# An antibody Fv against Listeria YajD

The target was YajD, a putative HNH nuclease from Listeria. Its site combined helical surfaces, loops and a short stretch of strand.

Target sequence: MNGSKKRIIENGKSKLVPVGYVTNQRKAFEKERARTESERTKFYKSRTWQKCRYHQLLKEPLCERCLSDGVITQAVIVHHIIDTYTSIGWDKRMDPENLESICFSCHNKETFQKKAPPPN

Starting Fv: VH: EVQLVQSGAEVKKPGSSVKVSCKASGYDFGIFAIHWVRQAPGQGLEWIGEIITSYGAANYNQKFKDRATLTVDKSTSTAYMELSSLRSEDTAVYYCARMKDLGPGGPAFGIWGQGTLVTVSS VL: DIQMTQSPSSVSASVGDRVTITCKASQGIGIALAWYQQKPGKSPKLLIYAGDNLESGVPSRFSDSGSGTDFTLTISSLQPEDFATYFCQQAYDPRLTFGGGTKVEIK

The two are predicted to dock like this:
Amino acid sequence: MNGSKKRIIENGKSKLVPVGYVTNQRKAFEKERARTESERTKFYKSRTWQKCRYHQLLKEPLCERCLSDGVITQAVIVHHIIDTYTSIGWDKRMDPENLESICFSCHNKETFQKKAPPPN
Amino acid sequence: EVQLVQSGAEVKKPGSSVKVSCKASGYDFGIFAIHWVRQAPGQGLEWIGEIITSYGAANYNQKFKDRATLTVDKSTSTAYMELSSLRSEDTAVYYCARMKDLGPGGPAFGIWGQGTLVTVSS
Amino acid sequence: DIQMTQSPSSVSASVGDRVTITCKASQGIGIALAWYQQKPGKSPKLLIYAGDNLESGVPSRFSDSGSGTDFTLTISSLQPEDFATYFCQQAYDPRLTFGGGTKVEIK
């Protein structure tokens, strides 16, 4: 409800704020994440991406990670090696060198463990 | 347009084998595995295994590993499931299925064959 | 293997009723769950996958909630075409397993 105050440094300046205060940097990160998620959703539903994914699976139908361990597994997901949540990964979202064919098991391991940290 | 069409119903005696076919059309056969699932009368669904169509290797539910054989004929875009040493409890509808063409969240079968009833009786 | 426990095994309901079907996994599966509808003599039909993603052509009266181990399929206002058997399927482990099914019958 009412909170004590804390001292923070924001934009090089010391100031006293409520304990529940969210920095301008954190606010900007959350706003950009919301916009980026909308663009990512549109991209993954796009006809252009669907064709790209289909071409990748046609070229490499086996899970590349399982194959590197000598295990033959059907790929069902085209994964971005550099996450499209990052600026670099977004720029390379259609780059064949940034695409990897993987199975559900390999994807589930990465998806359930991976989160982008807030920016500094 | 994407279709999986299965062979017709079979009546078999205990101890024999059955081979069910599943012909795929409307897509590039080697991009998707074909899964096999069965359903005994009045019962739930049970996964038998999958055949990796591009490579011809199969992964089996451990329950069926010693009796089931999954194969493909790439030239006809057809998958096969053979079950040997049949028992009365193998009486079921056998389905082939393919995953939908979408990403994360694990296997979800968007395309199913029409089912093949296999009846095992003396 | 991950056991999927579905309840109830059957429910009698009238057109317009809200119907709730539960599915419990023997271990955490995140949101990796699919729901199927099956009518007598027909193949299963995919309804919902990976959380609350509705398959194309599935009415918005169908919804899924839950994560981890406890999941719920809800039909907000039952229609005549919804009398069927419903199955959940975990998609977390490649050794796929299904719930035992819930038959939705006309009262």
């Amino acid at each position: 409800m009412n909170g004590s105050k804390k001292r923070i440094i924001e934009n090089g300046k010391s100031k006293l704020v409520p304990v529940g205060y969210v920095t301008n940097q954190r606010k900007a990160f959350e706003k950009e994440r919301a916009r980026t998620e909308s663009e990512r959703t549109k991209f993954y539903k796009s006809r252009t991406w669907q064709k790209c994914r289909y071409h990748q699976l046609l070229k490499e139908p086996l899970c590349e990670r399982c194959l590197s361990d000598g295990v033959i597994t059907q790929a069902v997901i085209v994964h971005h090696i550099i996450d499209t949540y990052t600026s670099i990964g977004w720029d390379k979202r259609m780059d064949p060198e940034n695409l990897e064919s993987i199975c559900f098991s390999c994807h589930n391991k990465e998806t359930f463990q991976k989160k982008a940290p807030p920016p500094n | 347009e994407v279709q999986l069409v299965q062979s017709g119903a079979e009546v078999k005696k205990p101890g024999s084998s059955v081979k069910v076919s599943c012909k795929a059309s409307g897509y590039d056969f080697g991009i998707f595995a074909i899964h096999w699932v069965r359903q005994a009368p009045g019962q739930g669904l049970e996964w038998i295994g999958e055949i990796i169509t591009s490579y011809g290797a199969a992964n089996y539910n451990q329950k069926f590993k010693d009796r089931a054989t999954l194969t493909v004929d790439k030239s006809t875009s057809t998958a096969y499931m053979e079950l040997s040493s049949l028992r009365s409890e193998d009486t079921a509808v056998y389905y082939c299925a393919r995953m939908k063409d979408l990403g994360p969240g694990g296997p979800a079968f968007g395309i199913w064959g029409q089912g093949t009833l296999v009846t095992v009786s003396s | 293997d991950i056991q999927m426990t579905q309840s109830p095994s059957s429910v009698s309901a009238s057109v317009g009723d809200r119907v709730t079907i539960t599915c419990k996994a023997s271990q955490g599966i995140g949101i990796a769950l699919a729901w199927y509808q099956q009518k007598p003599g027909k193949s299963p039909k995919l309804l919902i996958y990976a959380g609350d993603n509705l398959e194309s052509g599935v009415p918005s009266r169908f919804s899924d909630s839950g994560s981890g181990t406890d999941f719920t399929l809800t039909i907000s206002s039952l229609q005549p075409e919804d009398f069927a058997t419903y199955f959940c399927q975990q998609a977390y482990d490649p050794r796929l397993t299904f719930g035992g099914g819930t038959k939705v019958e006309i009262k």

Residues are numbered sequentially along each chain, not by an antibody scheme. All structures and effects came from computational assessment of the interface, with nothing measured by experiment.

In the starting model, CDR-H1 lay against the target helix bearing Tyr54, Leu57 and Leu58. CDR-H2 covered the target loops at Pro61, Leu62 and Ile72 to Gln74. CDR-H3 reached target Arg53, Phe104 and His107, and the CDR-L3 backbone hydrogen-bonded to target Asn108. Each trial was built on and compared with the incumbent, the best design up to that point.

## Heavy-chain loops facing target Ile72 to Ile77

Trial 1 made the heavy-chain swap A57L in CDR-H2, and computed binding went down. Alanine had only grazed target Ile72, and the leucine variant could not be placed with confidence. The larger side chain may have been hard to accommodate, but there were no reliable contacts to show it. The starting design remained the incumbent.

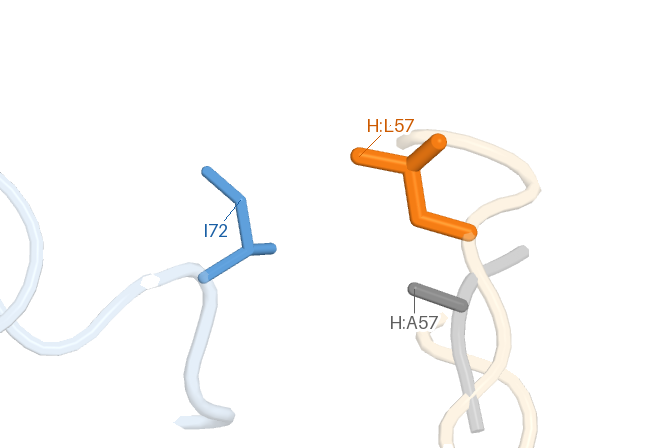
Heavy-chain A57L beside target Ile72, with the old side chain in gray, the new one in orange and the target in blue. Dashes in these pictures mark polar contacts in a single prediction; a bond that most other predictions lack is treated as absent in the text.

Trial 2, heavy-chain G103V in CDR-H3, ranked about level with the incumbent. Glycine had brushed target Ile77, while valine found no lasting partner. Elsewhere, the backbone of heavy-chain Ala33 gained a hydrogen bond to target Gln74, without evident benefit. The swap was not kept.

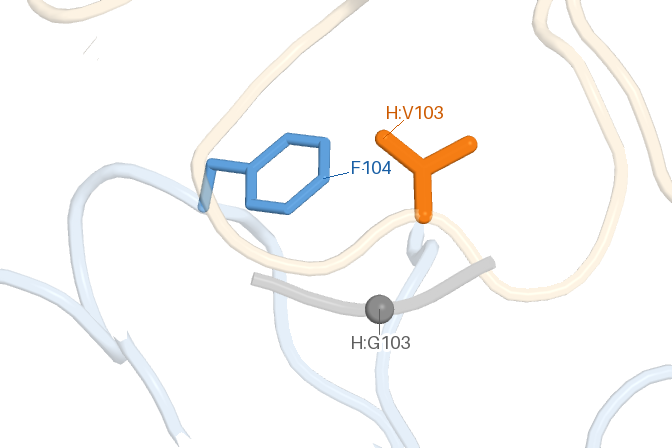
Heavy-chain G103V with target Phe104, the old binder superimposed on the new pose.

Trial 3 introduced heavy-chain A33S in CDR-H1 and gave a better predicted binder. Alanine had rested against target Gln74. Serine kept that contact and added a hydrogen bond, although heavy-chain Ile52 lost its packing against the same glutamine. A hydroxyl can pair with an amide while adding little bulk, which probably explained the gain. This design became the incumbent.

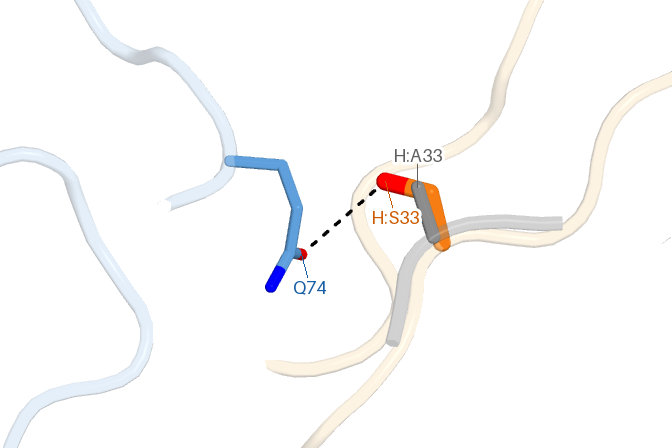
Heavy-chain A33S beside target Gln74.

## CDR-H3 and CDR-L3

Trial 4 combined heavy-chain P107G in CDR-H3 with light-chain P94N in CDR-L3, and it ranked higher. Neither proline had held a steady target contact in the incumbent. The new glycine lightly touched target Phe104, and the asparagine skimmed target Cys66, Thr73, Cys103, Phe104 and Ser105.

The pose also shifted. Heavy-chain Ile52 returned to target Gln74, heavy-chain Asn59 hydrogen-bonded to the backbone of target Ile72, and heavy-chain Met99 moved from target Val76 to Phe104. Heavy-chain Asp28 lost its packing against target Leu58, and heavy-chain Ser33 lost its hydrogen bond. Proline restricts the backbone, so the loops may have been freed to settle differently, but neither swap could be credited alone. Both were carried forward.

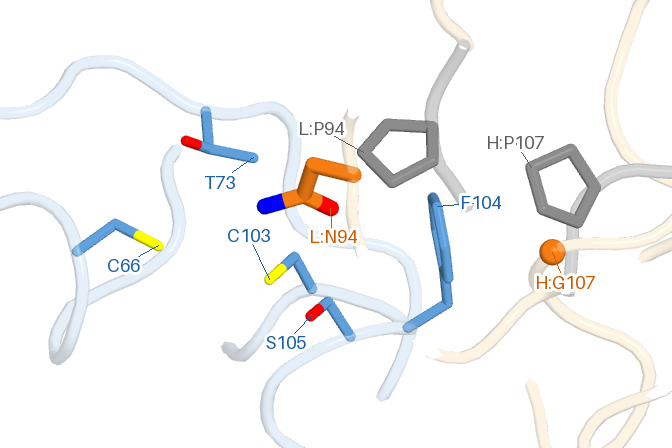
Light-chain P94N and heavy-chain P107G with target Cys66, Thr73, Cys103, Phe104 and Ser105.

With heavy-chain M99I in CDR-H3, computed binding went up in trial 5. Methionine had leaned on target Phe104, whereas isoleucine sat against Val76 in the target strand. The hydrogen bond from heavy-chain Ser33 to target Gln74 returned, and light-chain Tyr92 gained packing and a backbone hydrogen bond with target Asn108. In exchange, light-chain Ala32 left target Asn108 and Phe112, and light-chain Asp93 lost a salt bridge to target Lys109. The shorter, branched side chain plausibly made a snug hydrophobic match for the valine. The swap joined the incumbent.

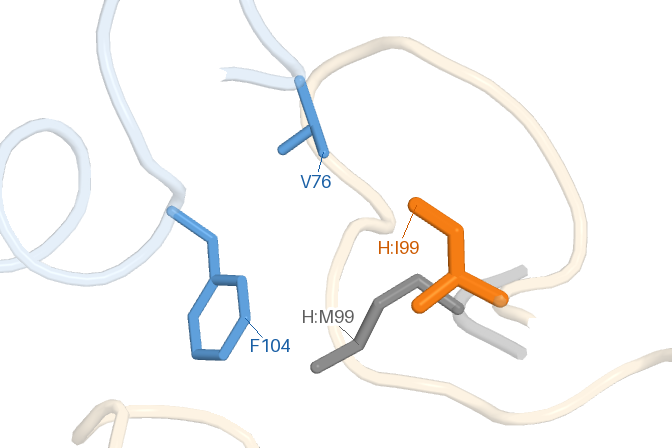
Heavy-chain M99I with target Val76 and Phe104.

Trial 6 tested heavy-chain F109L in CDR-H3, and computed binding was essentially unchanged. Neither side chain engaged the target steadily. Heavy-chain Ala57 settled against target Ile72 and light-chain Asp93 hydrogen-bonded to target Ser105, while heavy-chain Ser33 lost its bond to target Gln74. These indirect changes may have offset one another. Phenylalanine stayed.

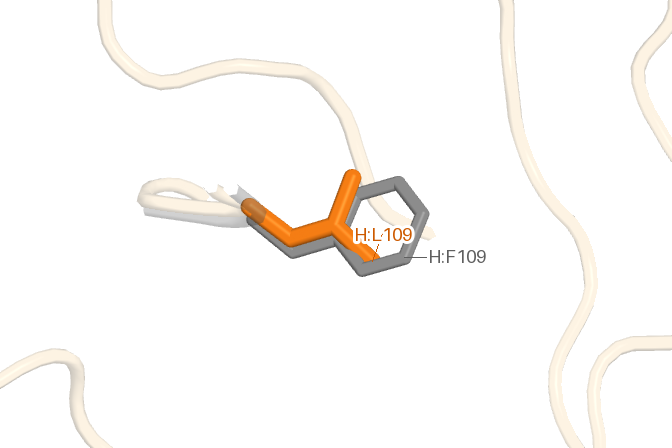
Heavy-chain F109L, with no target residue near enough to be drawn.

## CDR-H2, CDR-H1 and the light-chain side

In trial 7, heavy-chain A57V made a comparable predicted binder. Valine packed against target Ile72, which alanine had scarcely reached, but heavy-chain Tyr55 gave up that residue and met target Pro61 instead. Hydrophobic contact seemed to have been redistributed more than increased. Neither valine nor the earlier leucine had improved on alanine, which was retained.

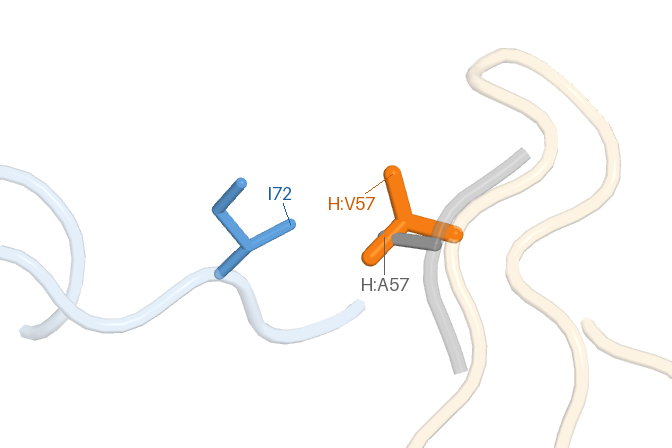
Heavy-chain A57V beside target Ile72.

Trial 8 paired heavy-chain D28E in CDR-H1 with light-chain Y92G in CDR-L3 and ranked about the same as the incumbent. Aspartate had packed against and hydrogen-bonded to target Tyr54, while the longer glutamate held no stable contact. Tyrosine had lain against target Asn108 and Phe112, with a backbone hydrogen bond to the former. The glycine backbone bonded to target Ser105 instead.

Target Asn108 also lost its bond to light-chain Ala91 but found the backbones of light-chain Ile29 and Ile31, and heavy-chain Ile52 picked up target Leu62. The new contacts may have compensated for the losses, though the separate effects of the swaps were unknown. Neither was kept.

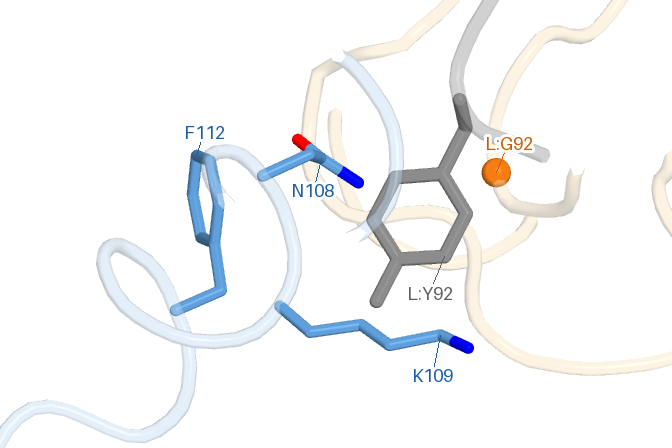
Light-chain Y92G with target Asn108, Lys109 and Phe112.

Light-chain D93T and N94M, both in CDR-L3, produced a poorer predicted binder in trial 9. Threonine, like aspartate, only grazed target Phe104 and Ser105. Methionine replaced the glancing contacts of asparagine with packing against target Thr73 and a backbone hydrogen bond to target Ser105. The contacts did not explain the decline, and it could not be assigned to either swap. The incumbent stood.

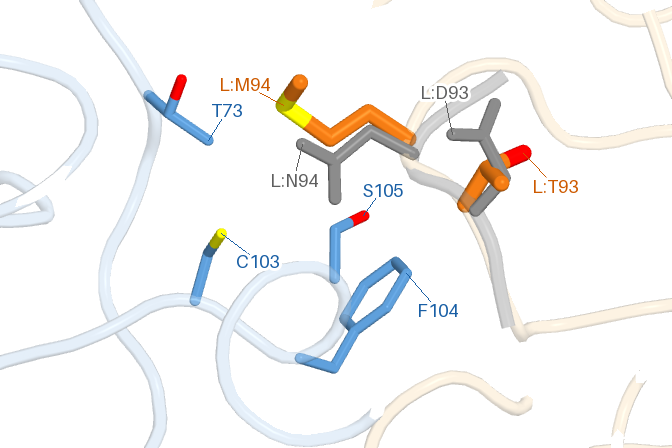
Light-chain D93T and N94M with target Thr73, Cys103, Phe104 and Ser105.

## CDR-H3 beside the target helix and strand

Trial 10, heavy-chain L102Y, ranked lower. Leucine had spanned target Arg53 and Leu57 in the helix and Val76 in the strand. Tyrosine kept the helical contacts and added target Tyr54 but lost Val76, and heavy-chain Ile31 came away from target Leu57. A compact aliphatic side chain apparently fitted this junction better than a long aromatic one. Leucine was retained.

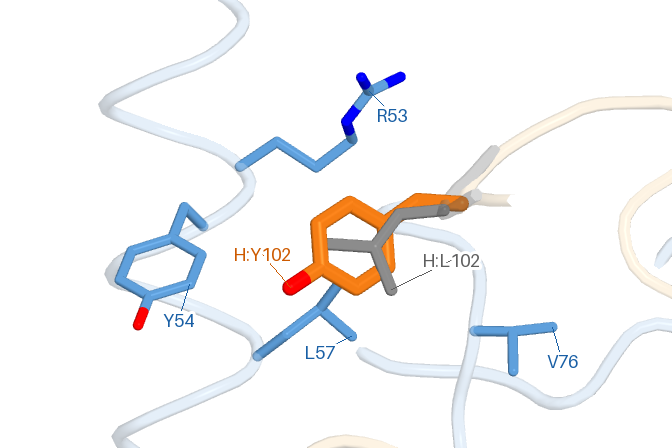
Heavy-chain L102Y with target Arg53, Tyr54, Leu57 and Val76.

Trial 11 made the heavy-chain swap G103Q, and computed binding went down. In this incumbent, glycine formed a backbone-to-backbone hydrogen bond with target Val76. Glutamine lost it and merely brushed target Arg53, Val76 and Ile77, although light-chain Asn94 gained packing against target Ser105. Having no side chain probably let glycine approach the strand closely enough to pair with it. The swap was dropped.

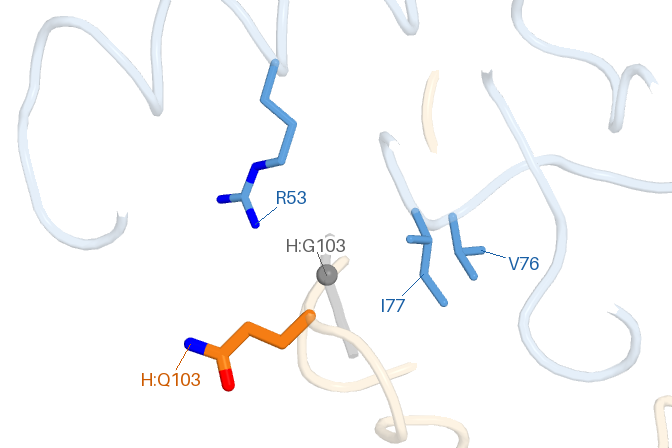
Heavy-chain G103Q with target Arg53, Val76 and Ile77.

Trial 12 joined heavy-chain D28L to heavy-chain G103F, and the result was a poorer predicted binder. Leucine still rested against target Tyr54 but could not supply aspartate's hydrogen bond. Phenylalanine lost the backbone bond to target Val76 and found no steady contact, and heavy-chain Ser33 lost its bond to target Gln74. The lost strand pairing echoed trial 11, but either swap could have contributed. Both were discarded.

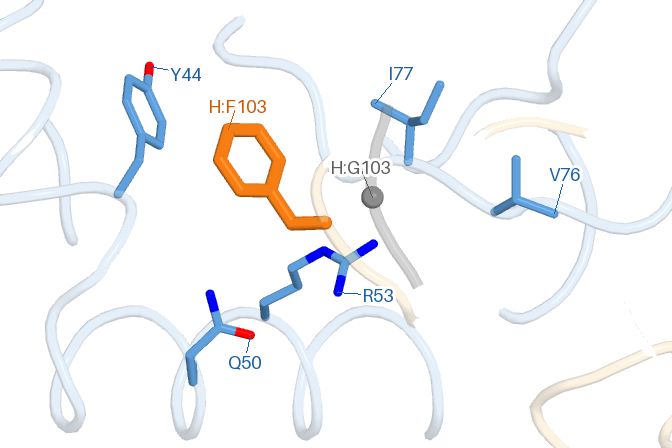
Heavy-chain G103F with target Tyr44, Gln50, Arg53, Val76 and Ile77.

Heavy-chain G103L ranked lower in trial 13. Leucine packed against target Ile77, and light-chain Asn94 gained a hydrogen bond to the backbone of target Ser105. However, the backbone pairing with target Val76 disappeared again, and heavy-chain Leu102 lost target Leu57. The added contacts seemed not to repay those losses. The neutral valine of trial 2 fitted this reading, since glycine had then had no such bond to lose. Glycine stayed.

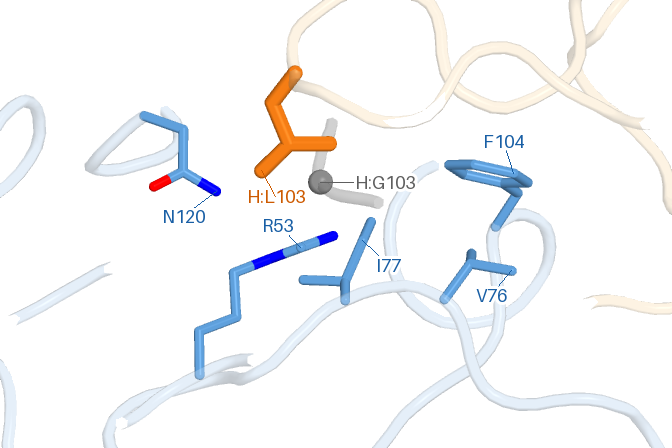
Heavy-chain G103L with target Arg53, Val76, Ile77, Phe104 and Asn120.

## CDR-H2 on the target loops

In trial 14, heavy-chain N59F sent computed binding down. Asparagine had hydrogen-bonded to the backbone of target Ile72, while phenylalanine could only lie against that residue. Although isoleucine is hydrophobic, its polar backbone appeared to be the more useful partner from this position. Asparagine was kept.

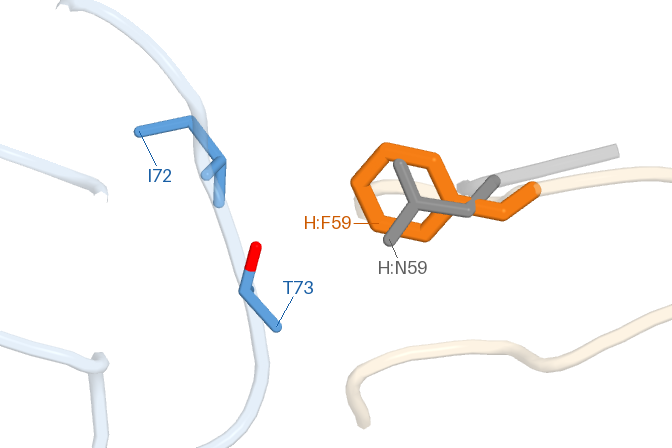
Heavy-chain N59F with target Ile72 and Thr73.

Trial 15, heavy-chain Y55K, left the ranking about where it was. Tyrosine had covered target Leu62 and Ile72, and lysine kept only Leu62. Its aliphatic stem may have stood in for part of the ring, suggesting that an aromatic group was not essential here. The incumbent was unchanged.

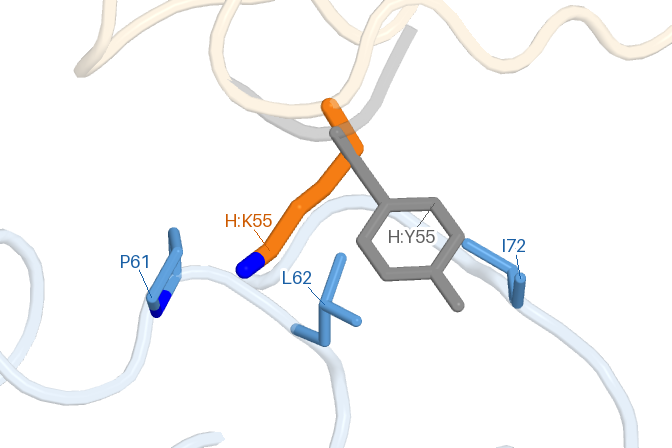
Heavy-chain Y55K with target Pro61, Leu62 and Ile72.

## The whole interface

The best design overall came from trial 5 and carried heavy-chain A33S, M99I and P107G with light-chain P94N. It ranked far higher than the start, and its interface was predicted with confidence.

Final Fv: VH: EVQLVQSGAEVKKPGSSVKVSCKASGYDFGIFSIHWVRQAPGQGLEWIGEIITSYGAANYNQKFKDRATLTVDKSTSTAYMELSSLRSEDTAVYYCARIKDLGPGGGAFGIWGQGTLVTVSS VL: DIQMTQSPSSVSASVGDRVTITCKASQGIGIALAWYQQKPGKSPKLLIYAGDNLESGVPSRFSDSGSGTDFTLTISSLQPEDFATYFCQQAYDNRLTFGGGTKVEIK

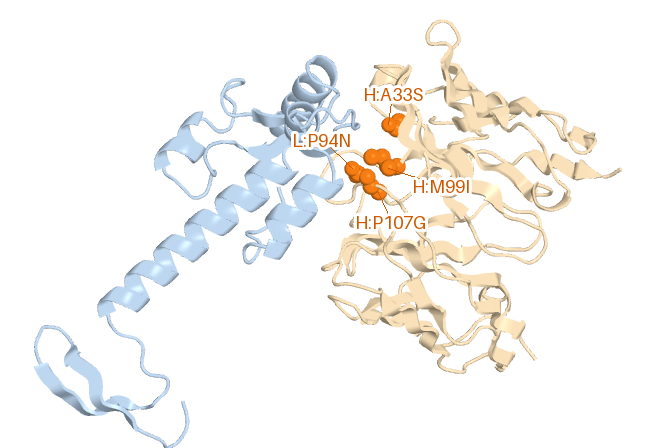
The final complex, with the target in pale blue, the binder in pale orange and the side chains that differ from the start as orange spheres.

The predictions favored a close fit around target Gln74 and Val76. On the heavy chain, that meant a small hydrogen-bonding serine at 33, branched aliphatic residues at 99 and 102, and glycine at 103 for backbone pairing with the strand. They also favored polar heavy-chain Asn59 facing the backbone of target Ile72, and the joint replacement of the prolines at heavy-chain 107 and light-chain 94 by glycine and asparagine.

Around this center, heavy-chain Ile31 and Ile52 covered the target helix and loop. Light-chain Ile31 and Leu96 met target Phe112 and Phe104 respectively, and the CDR-L3 backbone bonded to target Asn108. Those isoleucines and that leucine were never varied, so their importance was inferred from contacts alone.

The predictions disfavored tyrosine at heavy-chain 102, large side chains at heavy-chain 103, phenylalanine at heavy-chain 59, leucine at heavy-chain 57 and the light-chain D93T and N94M pair. Added bulk tended not to improve computed binding on this surface, particularly where it cost a hydrogen bond to the target backbone.